# Side-chain edits in a minibinder against a Streptomyces PRC-barrel protein

The binder covers a patch made of a short helix, nearby loops and part of a strand on a PRC-barrel domain containing protein from an unclassified Streptomyces. This surface mixes hydrophobic side chains with polar and acidic ones, and the 65-residue minibinder meets it with two helices.

Target sequence: MTRDVWTYAETATHATQVDVTGFKVECSDGGIGKVDRHSAEVGSSHLVVDTGPWIIGRQVVIPGGVVTAVDLATETVYLSCTKEQVKNAPEFVPDQNDEAGHKMKFVDYYLAFFR

Starting binder sequence: SPEGDHRRRFAFLEAARETLIGALEVTGEKIKANPGKAKKDIAKFGRLSKQLSRIENFLKIQLAQ

The predicted pose of the binder on its target:
Amino acid sequence: MTRDVWTYAETATHATQVDVTGFKVECSDGGIGKVDRHSAEVGSSHLVVDTGPWIIGRQVVIPGGVVTAVDLATETVYLSCTKEQVKNAPEFVPDQNDEAGHKMKFVDYYLAFFR
Amino acid sequence: SPEGDHRRRFAFLEAARETLIGALEVTGEKIKANPGKAKKDIAKFGRLSKQLSRIENFLKIQLAQ
Repeated sequence: MTRDVWTYAETATHATQVDVTGFKVECSDGGIGKVDRHSAEVGSSHLVVDTGPWIIGRQVVIPGGVVTAVDLATETVYLSCTKEQVKNAPEFVPDQNDEAGHKMKFVDYYLAFFR
Repeated sequence: SPEGDHRRRFAFLEAARETLIGALEVTGEKIKANPGKAKKDIAKFGRLSKQLSRIENFLKIQLAQ
């Protein structure tokens, strides 16, 4: 069982050593956008993905735990989840005050996929 | 283990270097084959080159130890 969502999957643990900004992001069933920015901080590994035409004007946070692989030749990041799962995730903004518990709801949502 | 993690990290960097060199070759051939319509391939070549330099620098630091 994965203990938290903020750790890259074993198949992608070395992604922290590459700059994935601008890489395509591919869910199991298709692309959702491109990496706008990312963090490899321990306990906070994630991507912020610019969804472009998929969800106009929206960026989504992808926890590192659903990242399964990084392909440098095709500049692509692969996720274990589906586009619908990403679209339905609770909104979470990493840099904001979390008085309403948005981070915990976000974590609980994604943890369900690891069980 | 820290030693196991270091060895895997180094092996990843070597494999990444090989991958990037191959990708640069393929992208370079695409540019040569159709230079009038190669704007995207030229940009990709630049990005791959920058990533290769980053990987080679990490490898140099590891070998200097």

Every structure and every effect on binding described here is computed rather than measured. Each mutant is compared with the parent sequence, the best design up to that point, and all edits are in the binder.

## 1. p.Gln51Lys + p.Arg54Ile

With p.Gln51Lys + p.Arg54Ile, predicted affinity is far lower. In the parent sequence, these helix 2 residues both hydrogen-bond to the target's backbone, Gln51 at Asp19 and Arg54 at Gln17. Losing those bonds may be the cause, but the mutant cannot be placed reliably, so its contacts are unknown.

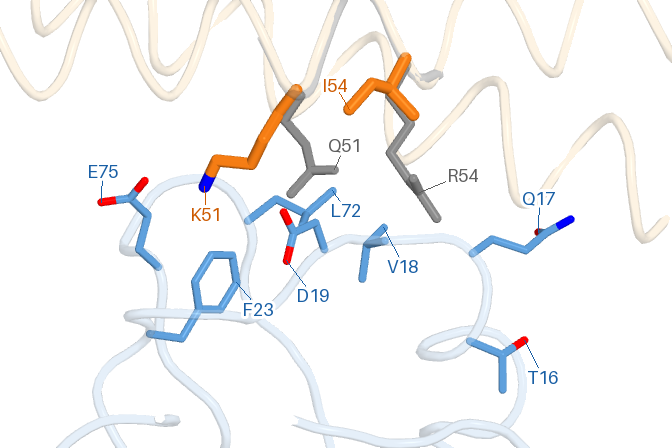
The p.Gln51Lys + p.Arg54Ile mutant is overlaid on the parent pose near target Gln17, Val18 and Asp19, with old side chains gray, new ones orange and target residues blue. These views use one predicted model apiece and draw its polar contacts as dashes; only those that persist from model to model count as bonds in the text.

## 2. p.Arg9Phe + p.Gln51Asn

The p.Arg9Phe + p.Gln51Asn mutant comes out far ahead in the prediction and becomes the parent sequence. On helix 1, Arg9 lay against target Gln17, whereas Phe9 rests on target Thr13. Asn51, one carbon shorter than glutamine, keeps the contacts with target Val18 and Asp19, including the backbone hydrogen bond. Elsewhere, binder Arg8 gains a salt bridge to target Glu10, and binder Phe12 reaches target Thr11. Helix 1 may sit more snugly, though neither edit can be credited alone.

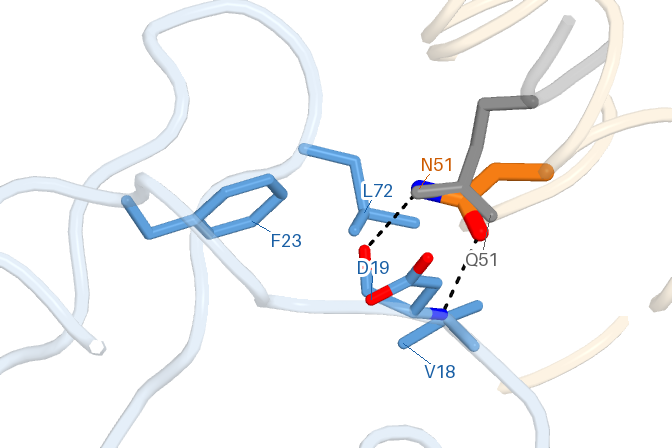
The p.Gln51Asn edit is shown with target Val18, Asp19, Phe23 and Leu72.

## 3. p.Arg47Glu

Predicted affinity falls steeply with p.Arg47Glu. Arg47, on helix 2, forms a salt bridge with target Glu75. The mutant has no dependable pose, but reversing the charge would be expected to replace that attraction with repulsion between two carboxylates.

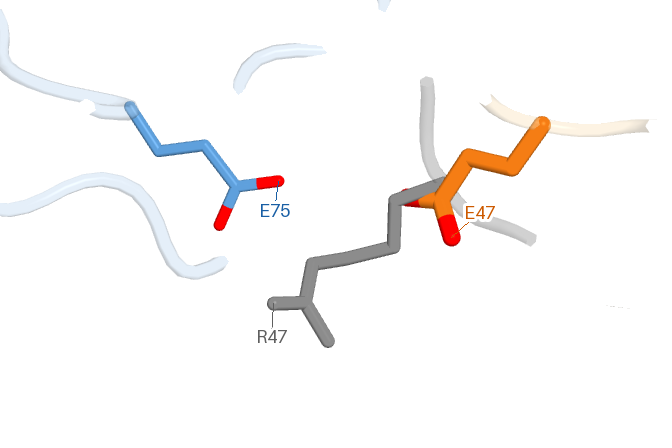
The p.Arg47Glu edit is shown beside target Glu75.

## 4. p.Ile55Val

The p.Ile55Val edit leaves the design far behind in the prediction. Ile55, on helix 2, makes a hydrophobic contact with target Val18. Valine has one carbon fewer and may not reach as well, although the mutant's placement is too uncertain to confirm this.

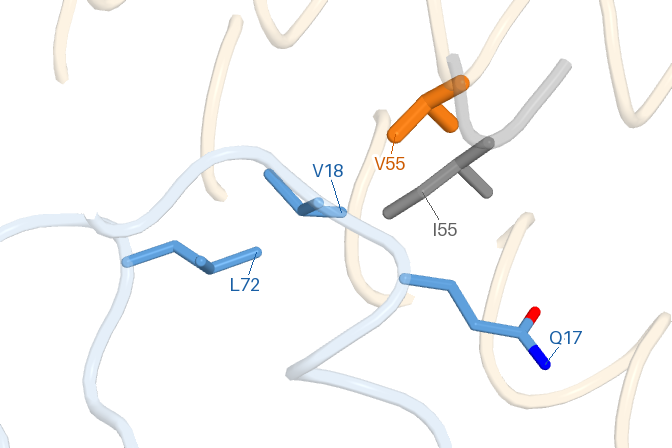
Target Gln17, Val18 and Leu72 appear with p.Ile55Val.

## 5. p.Arg54Leu + p.Phe58Ala

For p.Arg54Leu + p.Phe58Ala, predicted affinity is higher, and both edits are carried forward. In the parent sequence, Arg54 lies across target Val18 and Asp19. Leu54 touches only Val18, a good chemical match, while Ala58 keeps the contact Phe58 made with target Gln17. Binder Lys50 gains a salt bridge to target Asp19, perhaps because the arginine no longer occupies that space. The two edits' contributions cannot be separated.

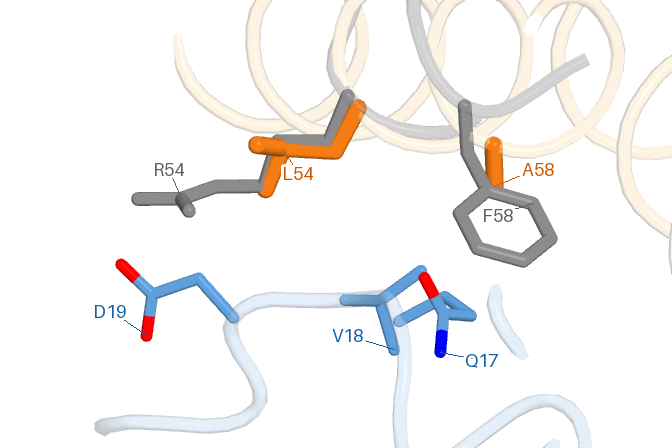
The p.Arg54Leu + p.Phe58Ala edits are drawn with target Gln17, Val18 and Asp19.

## 6. p.Leu13Ile + p.Ala23Thr

Combining p.Leu13Ile + p.Ala23Thr gives much lower predicted affinity. On helix 1, Ile13 keeps leucine's contact with target Gln17 and adds target His14, while Thr23 meets target Ala73 just as alanine did. These contacts do not explain the loss. Both new residues branch at the beta carbon, which may suit the helix less well.

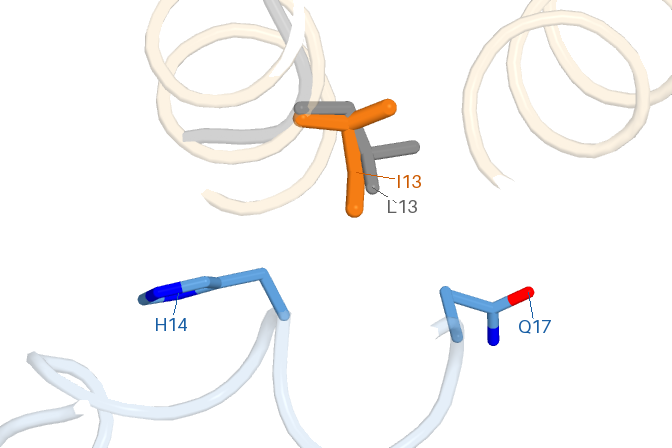
The p.Leu13Ile edit appears beside target His14 and Gln17.

## 7. p.Phe9His + p.Lys44Val

The prediction puts p.Phe9His + p.Lys44Val far behind. In the parent sequence, Phe9 spans target Thr13 and Gln17; His9 hydrogen-bonds to Thr13 but leaves Gln17. On helix 2, Lys44 bonds to the backbone of target Ala73 and touches target Glu75, whereas the short, nonpolar Val44 holds no lasting contact. The new hydrogen bond apparently cannot offset these losses.

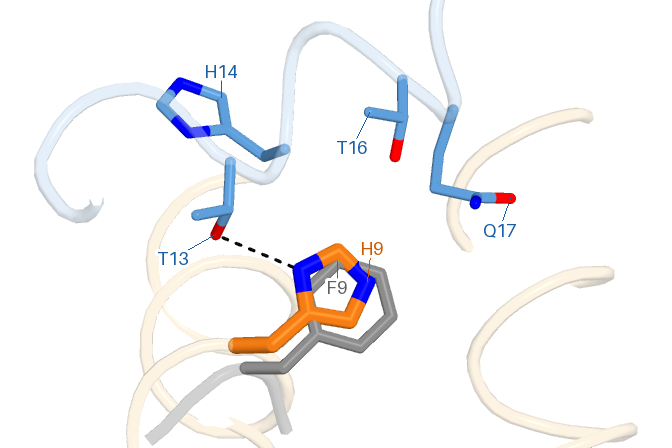
The p.Phe9His edit is shown with target Thr13, His14, Thr16 and Gln17.

## 8. p.Arg8Asp + p.Ala16Thr

With p.Arg8Asp + p.Ala16Thr, predicted affinity drops sharply. Asp8 gives up arginine's salt bridge to target Glu10 and brings a negative charge to that part of helix 1. Thr16 hydrogen-bonds to target His14, which alanine only grazed. Meanwhile, binder Phe12 loses target Thr11 and binder Thr19 loses target Ala73. The missing salt bridge is a plausible cause, but threonine may also shift the helix.

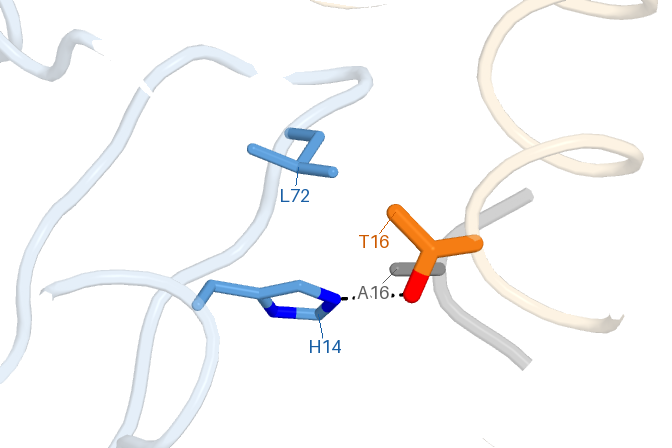
Target His14 and Leu72 are drawn with p.Ala16Thr.

## 9. p.Phe9Gln + p.Lys44Tyr

The p.Phe9Gln + p.Lys44Tyr mutant comes out behind in the prediction. Gln9 retains target Thr13 but not target Gln17. Tyr44 reproduces lysine's backbone hydrogen bond to target Ala73 and its contact with target Glu75, although binder Ala23 parts from Ala73. Preserving the interactions at position 44 may be why the penalty is milder than in mutant 7.

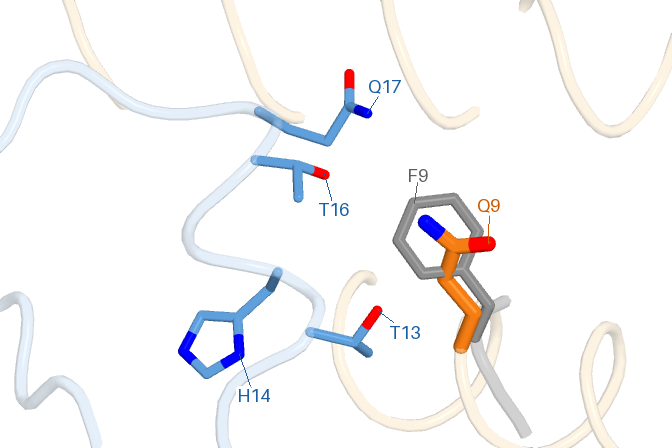
The p.Phe9Gln edit appears with target Thr13, His14, Thr16 and Gln17.

## 10. p.Phe12Val

The p.Phe12Val mutant comes out ahead in the prediction and becomes the parent sequence. The ring of Phe12 lay against target Glu10 and Thr11, while Val12 rests on target His14. The smaller hydrophobic group may let helix 1 settle more comfortably against the target's helix. Beta branching is evidently acceptable at this position.

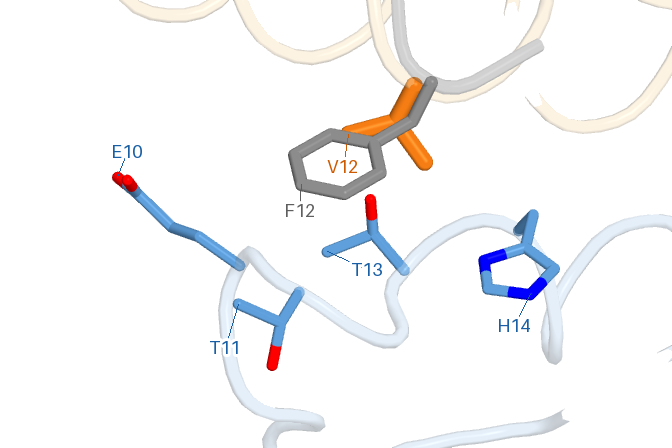
The p.Phe12Val edit is shown with target Glu10, Thr11, Thr13 and His14.

## 11. p.Val12Ser + p.Thr19Lys

Predicted affinity is lower for p.Val12Ser + p.Thr19Lys. Ser12 trades valine's nonpolar contact for hydrogen bonds to target Thr13 and His14. Lys19 keeps threonine's contact with target Ala73 and adds a salt bridge to target Asp71. Polar groups must shed water to pair up, and these new bonds may not repay that cost.

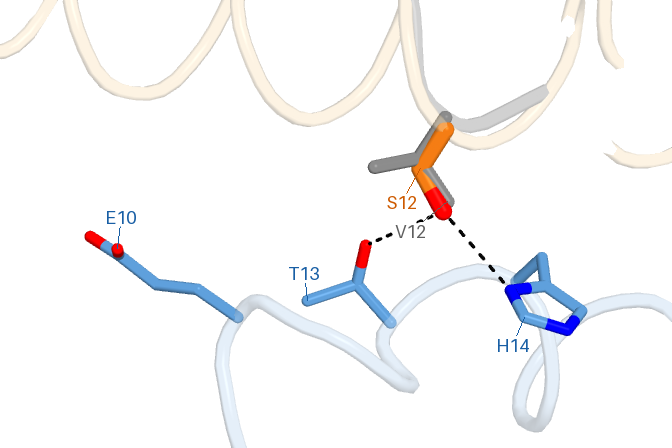
Target Glu10, Thr13 and His14 appear with p.Val12Ser.

## 12. p.Asp5Ser + p.Arg47Val

The pair p.Asp5Ser + p.Arg47Val falls far behind in the prediction. Ser5 removes a negative charge near target Glu10 but finds no stable partner. Val47 still touches target Glu75, yet cannot form arginine's salt bridge. Binder Arg8, Thr19 and Lys44 also lose some packing. Together with mutant 3, this suggests that losing Arg47 is the costly part.

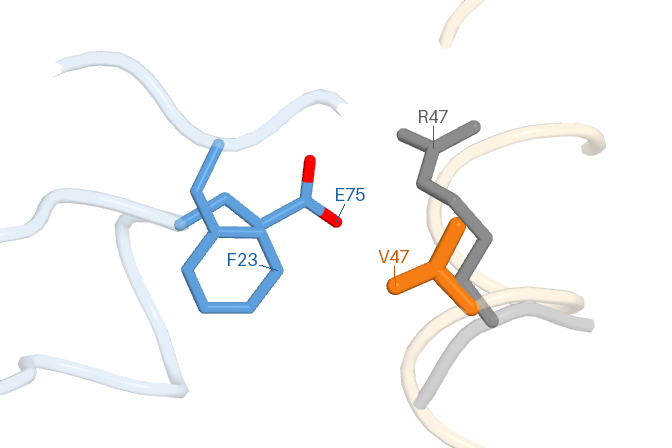
The p.Arg47Val edit is drawn beside target Phe23 and Glu75.

## 13. p.Arg47Lys + p.Asn51Tyr

For p.Arg47Lys + p.Asn51Tyr, predicted affinity is much lower. Lys47 preserves the salt bridge to target Glu75. Tyr51 abandons asparagine's backbone bond to target Asp19, instead spreading over target Val18, Phe23 and Leu72 and hydrogen-bonding to Glu75. Binder Leu48 and Ile55 gain contacts, but on helix 1, Leu13 loses target Gln17, and Thr19 and Ala23 lose target Ala73. The bulky ring may tilt the binder, though lysine could share the blame.

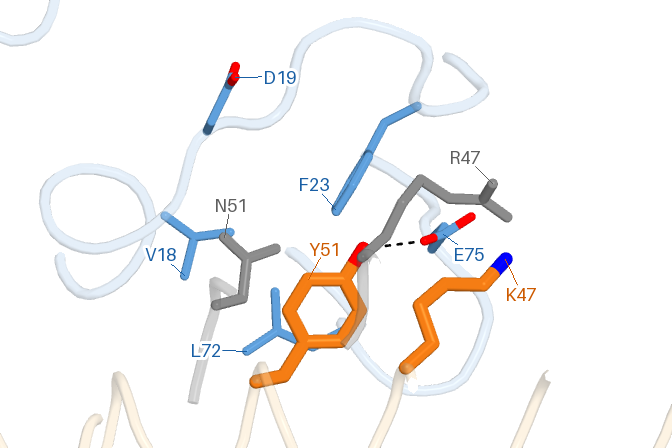
The p.Arg47Lys + p.Asn51Tyr edits appear with target Val18, Asp19, Phe23, Leu72 and Glu75.

## 14. p.Ala23Met + p.Leu54His

Introducing p.Ala23Met + p.Leu54His lowers predicted affinity greatly. Met23 contacts target Ala73, as alanine did. The more polar His54 only brushes target Gln17, Val18 and Asp19, where leucine sat against Val18. Binder Lys44 and Lys50 also lose packing against target Glu75 and Asp19, respectively. Poorer cover of Val18 is one likely contributor.

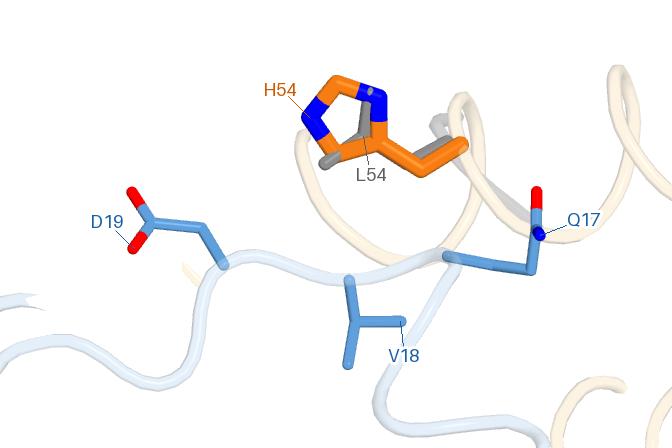
The p.Leu54His edit is shown with target Gln17, Val18 and Asp19.

## 15. p.Leu54Phe

With p.Leu54Phe, predicted affinity is about the same, and the parent sequence keeps leucine. Both side chains rest on target Val18, suggesting that an aromatic ring covers this hydrophobic spot about as well as leucine does.

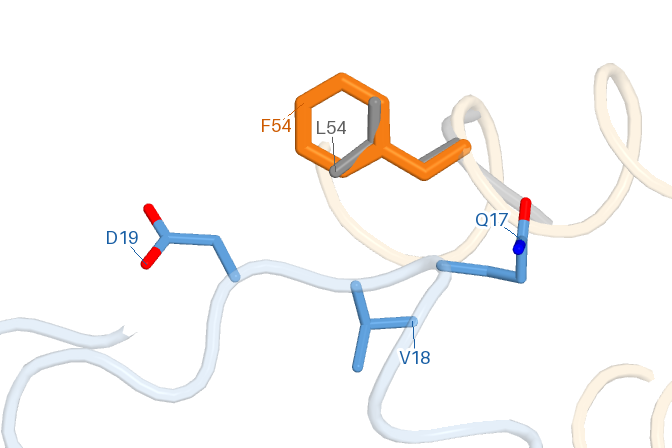
Target Gln17, Val18 and Asp19 are drawn with p.Leu54Phe.

## 16. p.Asp5Glu

The p.Asp5Glu mutant comes out roughly level in the prediction and is not carried forward. Binder Asp5 sits near the like-charged target Glu10, while the longer Glu5 makes no persistent contact. Any repulsion at this end of helix 1 therefore seems to matter little.

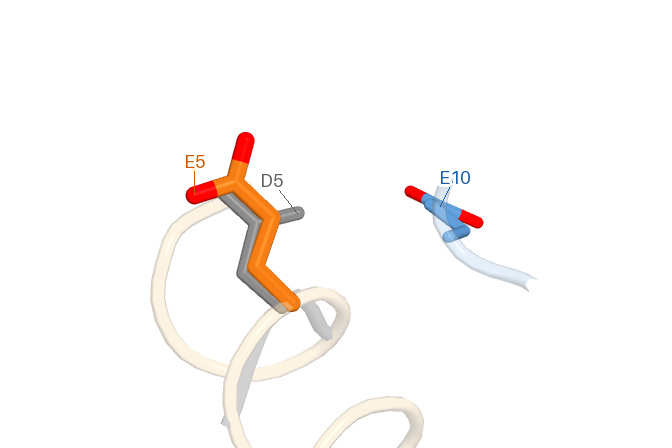
The p.Asp5Glu edit appears beside target Glu10.

## The best design and what the predictions favor

The best design is mutant 10, whose predicted affinity is far higher than that of the start and whose interface is modelled with confidence. It carries p.Arg9Phe + p.Phe12Val + p.Gln51Asn + p.Arg54Leu + p.Phe58Ala.

Final binder sequence: SPEGDHRRFFAVLEAARETLIGALEVTGEKIKANPGKAKKDIAKFGRLSKNLSLIENALKIQLAQ

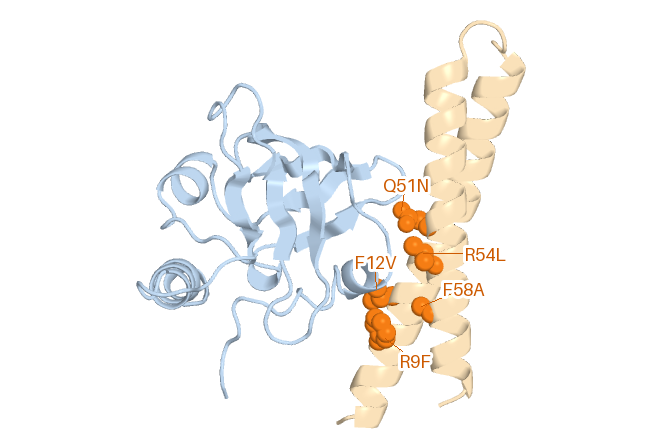
The final complex shows the target in pale blue and the binder in pale orange, with side chains that differ from the start as orange spheres.

The predictions favor hydrophobic cover for target Val18, with isoleucine at binder position 55 and leucine or phenylalanine at 54. Beside these, a compact Asn51 bonds to the backbone of target Asp19, and alanine suffices at 58. On helix 1, they prefer valine to phenylalanine at 12, facing target His14. Binder Phe9 spans target Thr13 and Gln17, although its support, like that for Asn51 and Ala58, comes only from paired edits.

Around this center, they favor positive partners for the target's acids: binder Arg47 for Glu75 most clearly, then Arg8 for Glu10 and Lys50 for Asp19. Binder position 44 appears to need a long hydrogen-bond donor that reaches the backbone of target Ala73.

The predictions argue against reversing the charge at binder position 47 or shortening Ile55 and, less certainly, against a bulky ring at 51 or polar replacements at 9, 12 and 54. They give little reason to add a hydrogen bond or salt bridge at the expense of existing packing.